# Editing a nanobody against tubulin-specific chaperone A

The target, tubulin-specific chaperone A from Cyclostomata: EMDPRQRQLKIKTGVVKRIAKETTMYKLELTQQEEKVEKMKTEGDEYMLKKQIEVLQEAKMMIPDCERRLAAAHGDLSQLVENEEDLADTEEYQAAIAILKEVKLESK

The starting nanobody: QVQLVESGGGLVQPGGRLRLSCAASGFTFSRFFMQWYRQSPGTERELVAAISGGGSSTDYGDSVKGRFTISRDNAKTTVYLEMNSLKPEDTATYYCSALVFAFLYWGRGTQVTVSS

Here is the predicted structure of the unmutated complex.
């Protein structure tokens, strides 16, 4: 059976990784959809432009939510890492450290 | 309560095709990413594919890129994985997953076996 503390490290690391990936995908989608919308404005298909603007607005709405959730999950994992330094030799602890260093939080 | 139920797994020959489905309930399906993961015995779960809530953003694991396609039908609250050109290395239990707010959810999985 895995130590309960190691299990919590693994779970919270997974949450941070998942939110970070989703945030990256939405940000990439926003960039791609902004480019697509600009092309459609010059090419004149008004119906398709309206549909693409709806997709763009979804990404815009989701990014701030993802960023708030990422900061919260990052902080939660950081606190666990600070409290459990005697687990430093475990794979779970080292994975948590790695994701905390890899993920970049948006400044206020 | 969130539920994810996978189906469509089975035994198939190399080069074959399968379509997996994951029926979702208990949350506003169109707001959240859906993801497929897989796991072979003795290995960690690995990401197979991910799709955004609206369906316009997708990503794939390197080993399945070009062969697998993720899609979703938000009216039916279902996510799909179309698997083509299957290889013995694709043998695994396939899991549907979602992060709904702060909680990770997983289905029970469906077995895919690719063997001669």
């Amino acid at each position: 059976e895995m130590d309960p503390r190691q299990r919590q490290l693994k779970i919270k690391t997974g949450v941070v990784k998942r939110i970070a990936k989703e945030t990256t995908m939405y940000k990439l989608e926003l960039t791609q959809q902004e480019e697509k919308v600009e092309k459609m404005k010059t090419e004149g298909d008004e119906y398709m432009l309206k549909k693409q603007i709806e997709v763009l607005q979804e990404a815009k709405m989701m990014i701030p939510d993802c960023e708030r959730r990422l900061a919260a999950a990052h902080g939660d994992l950081s606190q666990l890492v600070e409290n459990e330094e005697d687990l430093a030799d475990t794979e779970e602890y080292q994975a948590a450290i790695a994701i905390l260093k890899e993920v970049k939080l948006e400044s206020k | 309560q969130v539920q994810l139920v996978e189906s469509g797994g089975g035994l198939v020959q190399p080069g074959g095709r399968l379509r997996l489905s994951c029926a979702a309930s208990g949350f506003t399906f169109s707001r959240f990413f859906m993801q497929w993961y897989r796991q072979s015995p003795g290995t960690e779960r690995e990401l197979v594919a991910a799709i955004s809530g609206g369906g316009s953003s997708t990503d794939y694991g390197d080993s399945v890129k070009g062969r697998f396609t993720i899609s979703r039908d938000n009216a039916k609250t279902t996510v799909y994985l179309e698997m083509n050109s299957l290889k013995p290395e694709d043998t695994a239990t396939y899991y549907c997953s979602a992060l709904v707010f702060a909680f990770l959810y997983w289905g029970r999985g469906t077995q895919v076996t690719v063997s001669s």

The site is helical. The binder's CDR1 and CDR2 loops cover the target's stretch from K21 to E29, where M25 and Y26 offer greasy surface among charged neighbours. CDR3 lies by the target's V15, R18, I19 and R69. Residues are numbered sequentially along each chain, not by an antibody scheme.

All the structures and binding effects here come from computation, not experiment. Each variant edits the current lead, initially the starting nanobody, and is compared with it.

## 1. What does F33N/G54L/S97G/A98P do?

The binder's F33 rests on target E22, M25 and Y26, and G54 makes a backbone hydrogen bond to E58. S97 hydrogen-bonds to target R18, which A98 only grazes.

The result is a large predicted loss, with no reliable pose. Removing an aromatic ring and reshaping the base of CDR3 could both hurt, but the edits cannot be separated.

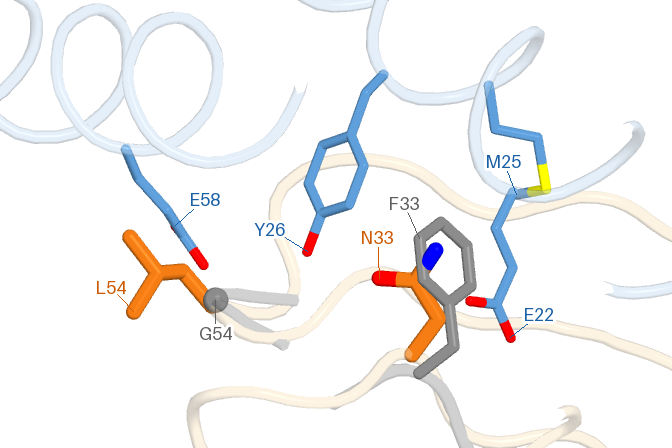
F33N and G54L on the earlier pose near target E22, M25, Y26 and E58, with old side chains gray, new ones orange and target residues blue. These views use one predicted model apiece and draw its polar contacts as dashes; the text goes by what most predictions agree on, which may be fewer bonds.

## 2. How does F101Y fare?

The binder's F101 hydrogen-bonds to target R69 through its backbone.

Predicted affinity is about the same, so the lead stays. Y101 hardly reaches R69, suggesting that this bond contributes little here.

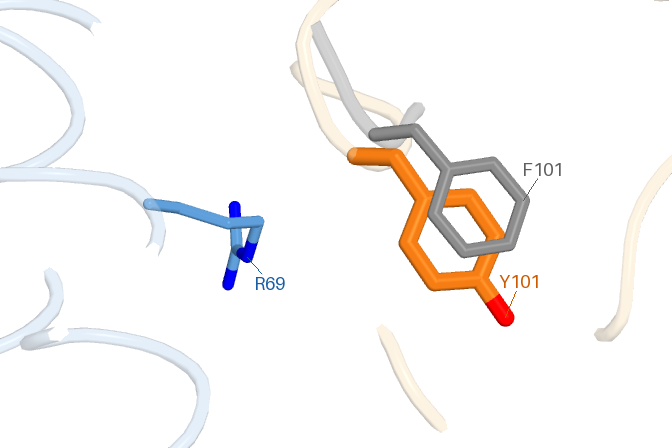
F101Y beside target R69.

## 3. What happens with F33V?

This edit shrinks the binder's ring over target E22, M25 and Y26 to a small branched side chain.

The variant scores level with the lead and is not kept. V33 touches the same residues and adds a backbone hydrogen bond to Y26, while binder Q35 and Y37 lose theirs to target R18. Hydrophobic cover seems sufficient without a ring.

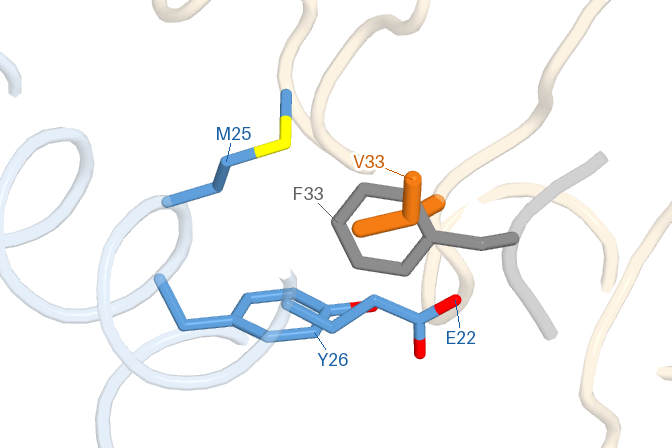
F33V with target E22, M25 and Y26.

## 4. What comes of S57Y/L99R?

The binder's S57 lies against target E29, and L99 against R18 and I19.

There is no real predicted change, and the lead stands. The binder docks differently, with Y57 on target K21 and R99 against the similarly positive R69. The new arrangement may simply trade one set of contacts for another.

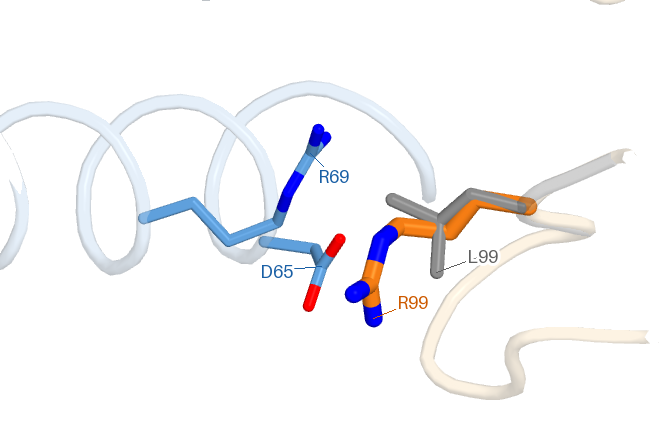
L99R near target D65 and R69, with the old binder laid onto the new pose.

## 5. How about G53R/D59E/S97Q/L104Q?

The binder's G53 skims target Y26 and E58, while D59 forms a salt bridge with K21 and touches M25. S97 bonds to target R18, and L104 leans on V15 and R18.

This variant is predicted to bind far worse, and no dependable pose emerges. Crowding at 53 or lost hydrophobic contact at 104 could be responsible, among other possibilities.

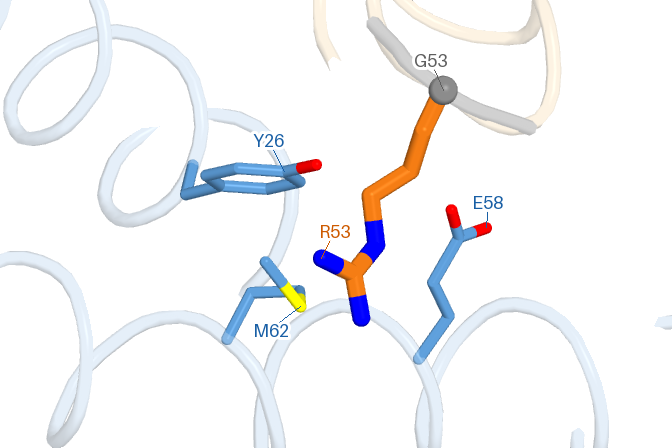
G53R on the earlier pose, with target Y26, E58 and M62.

## 6. Where does G53D/D59Q land?

The binder's G53 sits just off target Y26 and E58, and D59 pairs with K21.

It lands far below the lead in predicted affinity, without a trustworthy pose. The edits put an acid near target E58 and remove the charge facing K21, and either might be costly.

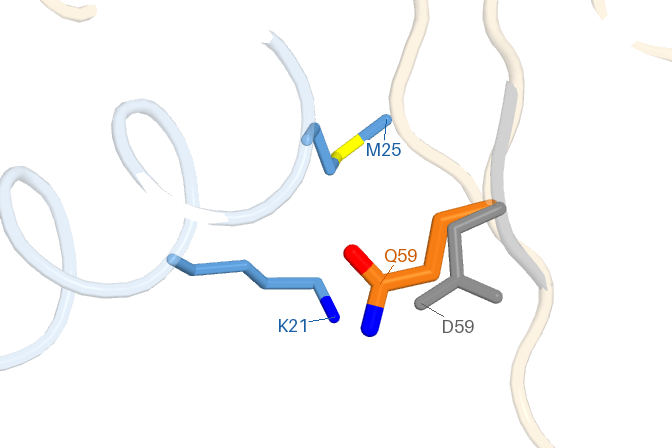
D59Q on the earlier pose, with target K21 and M25.

## 7. What does G53F do by itself?

Only the binder's glycine near target Y26 and E58 changes.

That is enough for a large predicted loss and an unresolved pose. Arginine, aspartate and phenylalanine here have all come with such losses, so the position probably needs glycine's small size or backbone freedom.

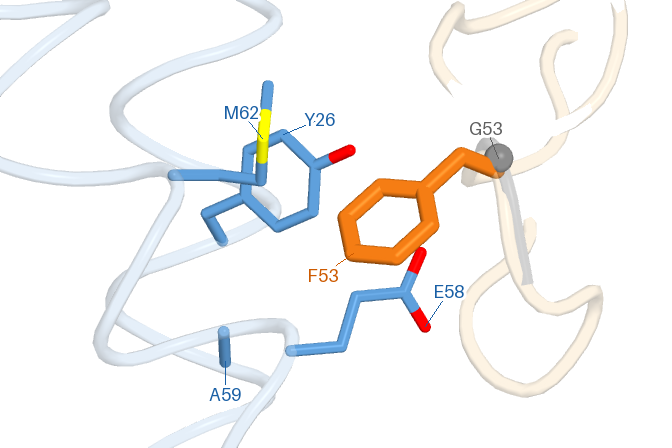
G53F on the earlier pose, among target Y26, E58, A59 and M62.

## 8. How does F33R compare?

Arginine replaces the binder's ring on target E22, M25 and Y26.

Predicted affinity is much lower, and the binder finds no convincing placement. Arginine could in principle pair with E22, but valine's tolerance suggests that this spot prefers a nonpolar group, especially with target K21 nearby.

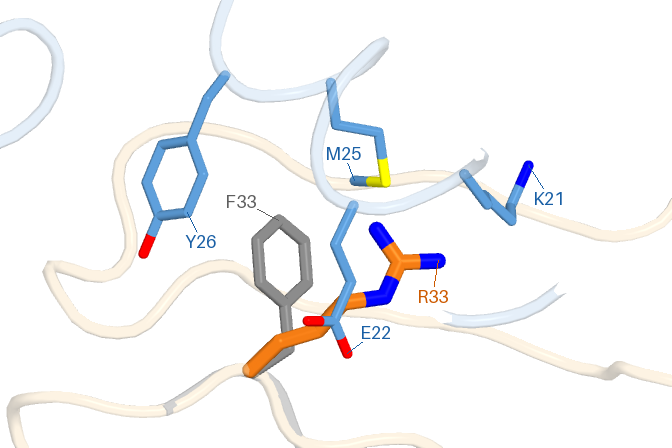
F33R on the earlier pose, with target K21, E22, M25 and Y26.

## 9. What follows from S52V/F101E?

The binder's S52 touches target Y26, and F101 has its backbone bond to R69.

The pair brings a predicted gain and becomes the current lead. V52 covers both target M25 and Y26, while E101 makes no lasting contact. Extra hydrophobic burial is a plausible reason, though neither edit is tested alone.

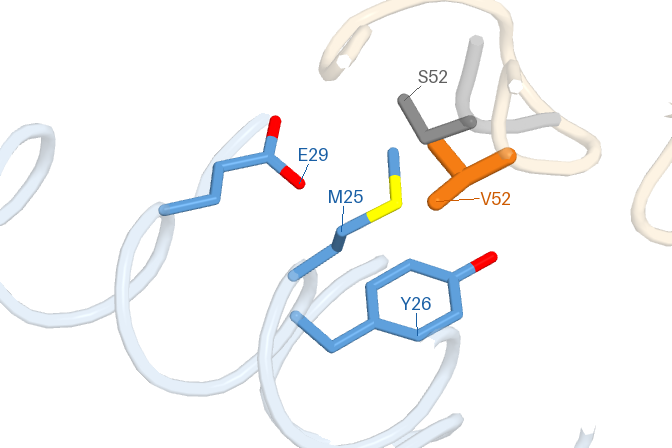
S52V with target M25, Y26 and E29.

## 10. What is the effect of F33N/A50G/L99M/L104I?

The binder's F33 now rests on target K21, E22 and M25, and A50 on M25. L99 and L104 share target V15 and R18, with L99 also reaching I19.

The variant scores far below the lead and has no credible pose. F33N and A50G both strip nonpolar surface from around M25, a possible cause, although the CDR3 edits may contribute.

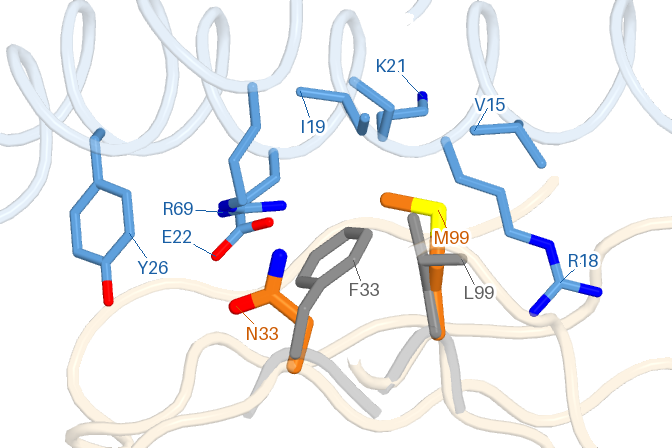
F33N and L99M on the earlier pose, with target V15, R18, I19, K21, E22, Y26 and R69.

## 11. What does A102P do?

The binder's A102, in CDR3, only brushes target V15.

This variant is predicted to bind better and takes over as lead. Proline touches no more than alanine did, but binder E101 gains a salt bridge to target R69, and L104 meets G14. Proline restricts the backbone, so it may hold the loop in a shape that presents its neighbours well.

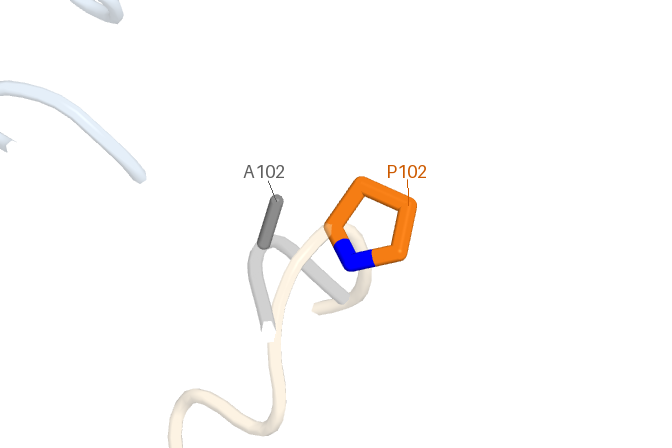
A102P, with no target residue close enough to draw.

## 12. How does V52S/S97N turn out?

The binder's V52 covers target M25 and Y26, and S97 hydrogen-bonds to R18.

Predicted affinity is lower, so both edits are dropped. S52 keeps Y26 but loses M25. N97 still bonds to target R18, though binder Q35 no longer does. This fits a benefit from valine at 52 without isolating it.

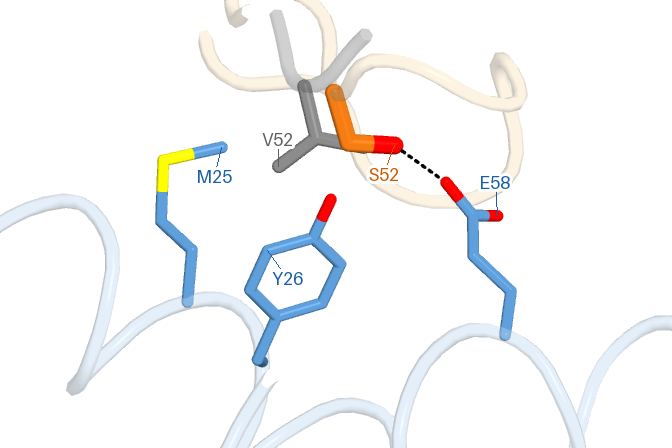
V52S with target M25, Y26 and E58.

## 13. What comes of F33M/S57I?

The binder's F33 lies across target K21, E22 and M25, and S57 touches E29.

Predicted binding holds steady, and the lead is unchanged. M33 keeps only E22, while I57 spreads over target M25, Y26 and E29. Coverage gained at one position may offset coverage lost at the other.

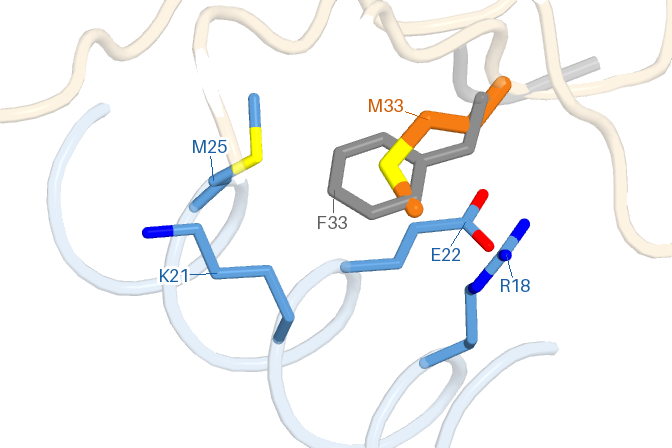
F33M with target R18, K21, E22 and M25.

## 14. What about F33M/G54T/S57I/L99R?

The previous pair returns with edits to the binder's G54, at the fringe of target E58, and L99, on V15, R18 and I19.

The combination scores above the lead and replaces it. The pose shifts, and T54 hydrogen-bonds to target E29 through both backbone and side chain. I57 lies along target M25, L28, E29 and Q32, and M33 covers E22, M25 and Y26. R99 forms a salt bridge with target E22, despite sitting near the positive R69. The unedited binder R31 now pairs with target E58 and rests on M61 and M62.

Since F33M/S57I alone was neutral, the gain appears to need G54T, L99R or both, perhaps to anchor the shifted pose.

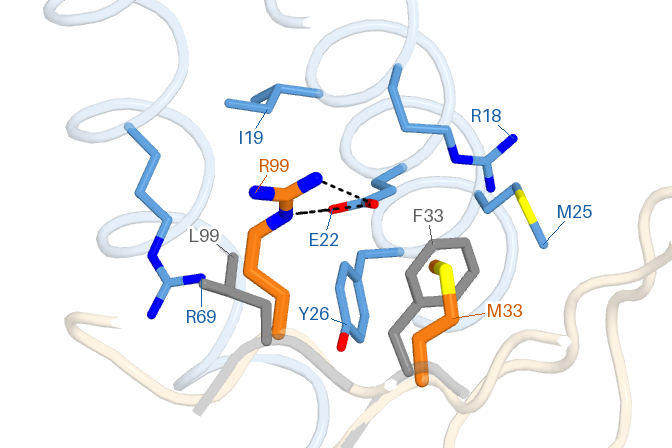
F33M and L99R with target R18, I19, E22, M25, Y26 and R69, the old binder laid onto the new pose.

## 15. Where does R99I/P102V land?

The binder's R99 pairs with target E22 and touches I19 and R69, while P102 just grazes R69.

It scores about even with the lead, which stays. In another shifted pose, I99 rests on target V15, R18 and I19 and makes a backbone bond to R69, and V102 meets R69 and A73. Binder R31 swaps target E58 for D65. Nonpolar contact can apparently compensate for the lost E22 salt bridge.

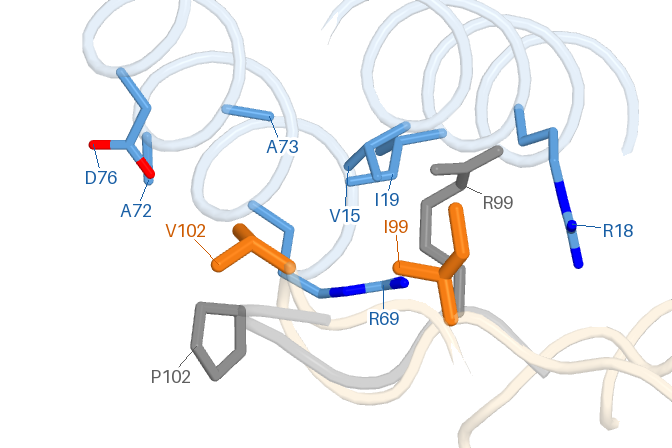
R99I and P102V with target V15, R18, I19, R69, A72, A73 and D76, the old binder laid onto the new pose.

## 16. What happens with V100D?

The binder's V100 has no persistent contact with the target.

The edit produces a large predicted loss. D100 makes no stable contact either, while binder Q35 loses its hydrogen bond to target R18 and binder E44 its salt bridge to K10. Local contacts do not explain this, though valine may support the shape of CDR3.

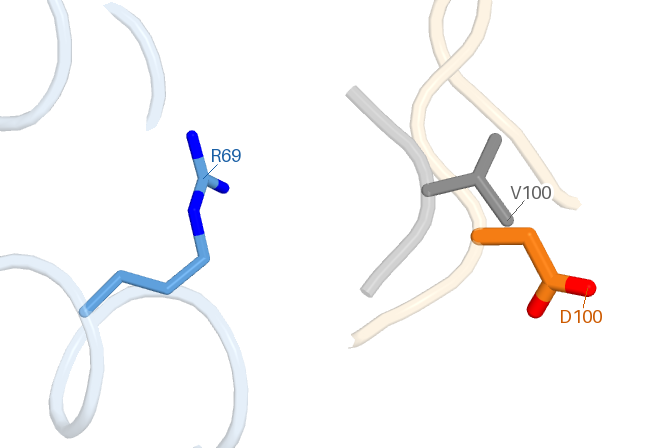
V100D near target R69.

## 17. How does F32W/M33I/V52I/D59L fare?

The binder's F32 touches target M62, M33 covers E22, M25 and Y26, and V52 meets M25 and E29. D59 now pairs with target R18 and lies against K21 and M25.

Predicted affinity is far lower, with no well-defined pose. Larger side chains at 32 and 52 may crowd the interface, and D59L removes a salt bridge, but no single edit can be blamed.

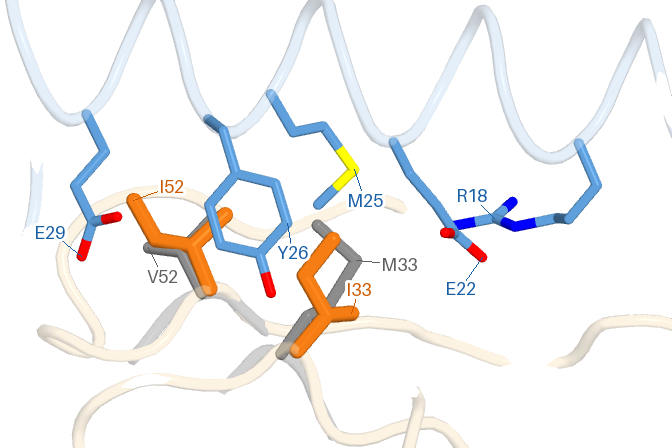
M33I and V52I on the earlier pose, with target R18, E22, M25, Y26 and E29.

## 18. What does R31M/R99Y do?

The binder's R31 pairs with target E58 and rests on M61 and M62, while R99 pairs with E22.

The variant is predicted to bind much worse and is discarded. M31 scarcely touches target Y26, Y99 settles on V15, R18 and I19, and binder F32 leaves target M62. Isoleucine was tolerated at 99 in variant 15, so suspicion falls on losing R31, though tyrosine's bulk could also matter.

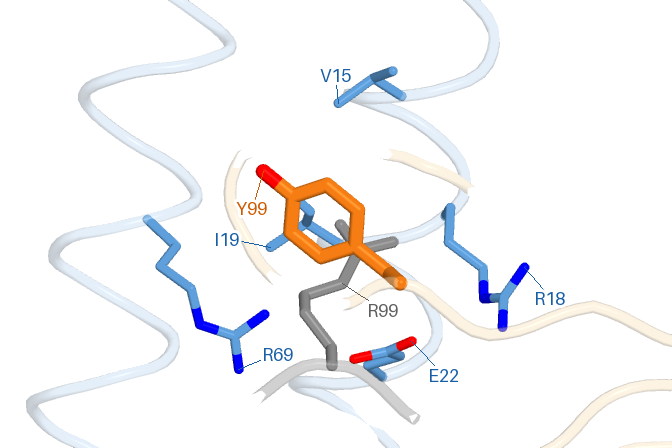
R99Y with target V15, R18, I19, E22 and R69.

## What this target wants from a binder

The best design is variant 14, carrying F33M/S52V/G54T/S57I/L99R/F101E/A102P. It is predicted to bind far better than the start, with a confidently modelled interface.

Its sequence: QVQLVESGGGLVQPGGRLRLSCAASGFTFSRFMMQWYRQSPGTERELVAAIVGTGSITDYGDSVKGRFTISRDNAKTTVYLEMNSLKPEDTATYYCSARVEPFLYWGRGTQVTVSS

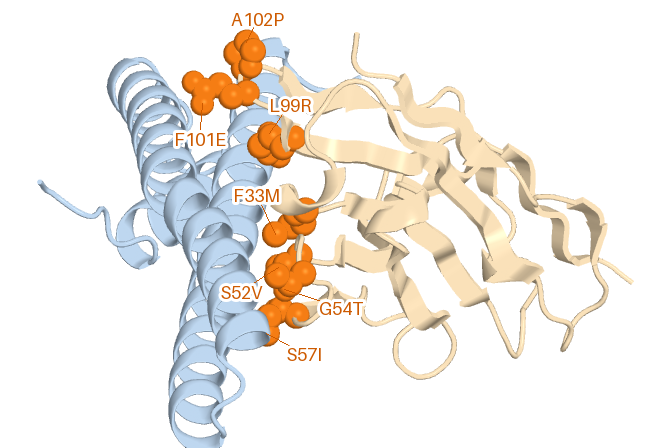
The final complex, with the target pale blue, the binder pale orange and side chains that differ from the start as orange spheres.

The predictions favor nonpolar cover over the target's M25 and its neighbours, supplied by binder M33, V52 and I57. Phenylalanine and valine also serve at 33 in earlier designs. Beside this patch, binder T54 hydrogen-bonds to target E29.

Around that centre, the favored design matches charges: binder R31 with target E58, D59 with R18, E101 with R68 and R69, and E44 with K10. Binder Q35 adds hydrogen bonds to target R18 and E22. Position 99 can use arginine to reach target E22 or an aliphatic side chain to cover I19. Proline at 102 gives a predicted gain, probably through loop shape, though valine is tolerated alongside R99I.

The clearest things to avoid in the binder, each a large predicted loss alone, are arginine at 33, a bulky replacement for G53 and aspartate at 100. Keeping R31 and D59 also looks prudent, although they were only changed together with other residues.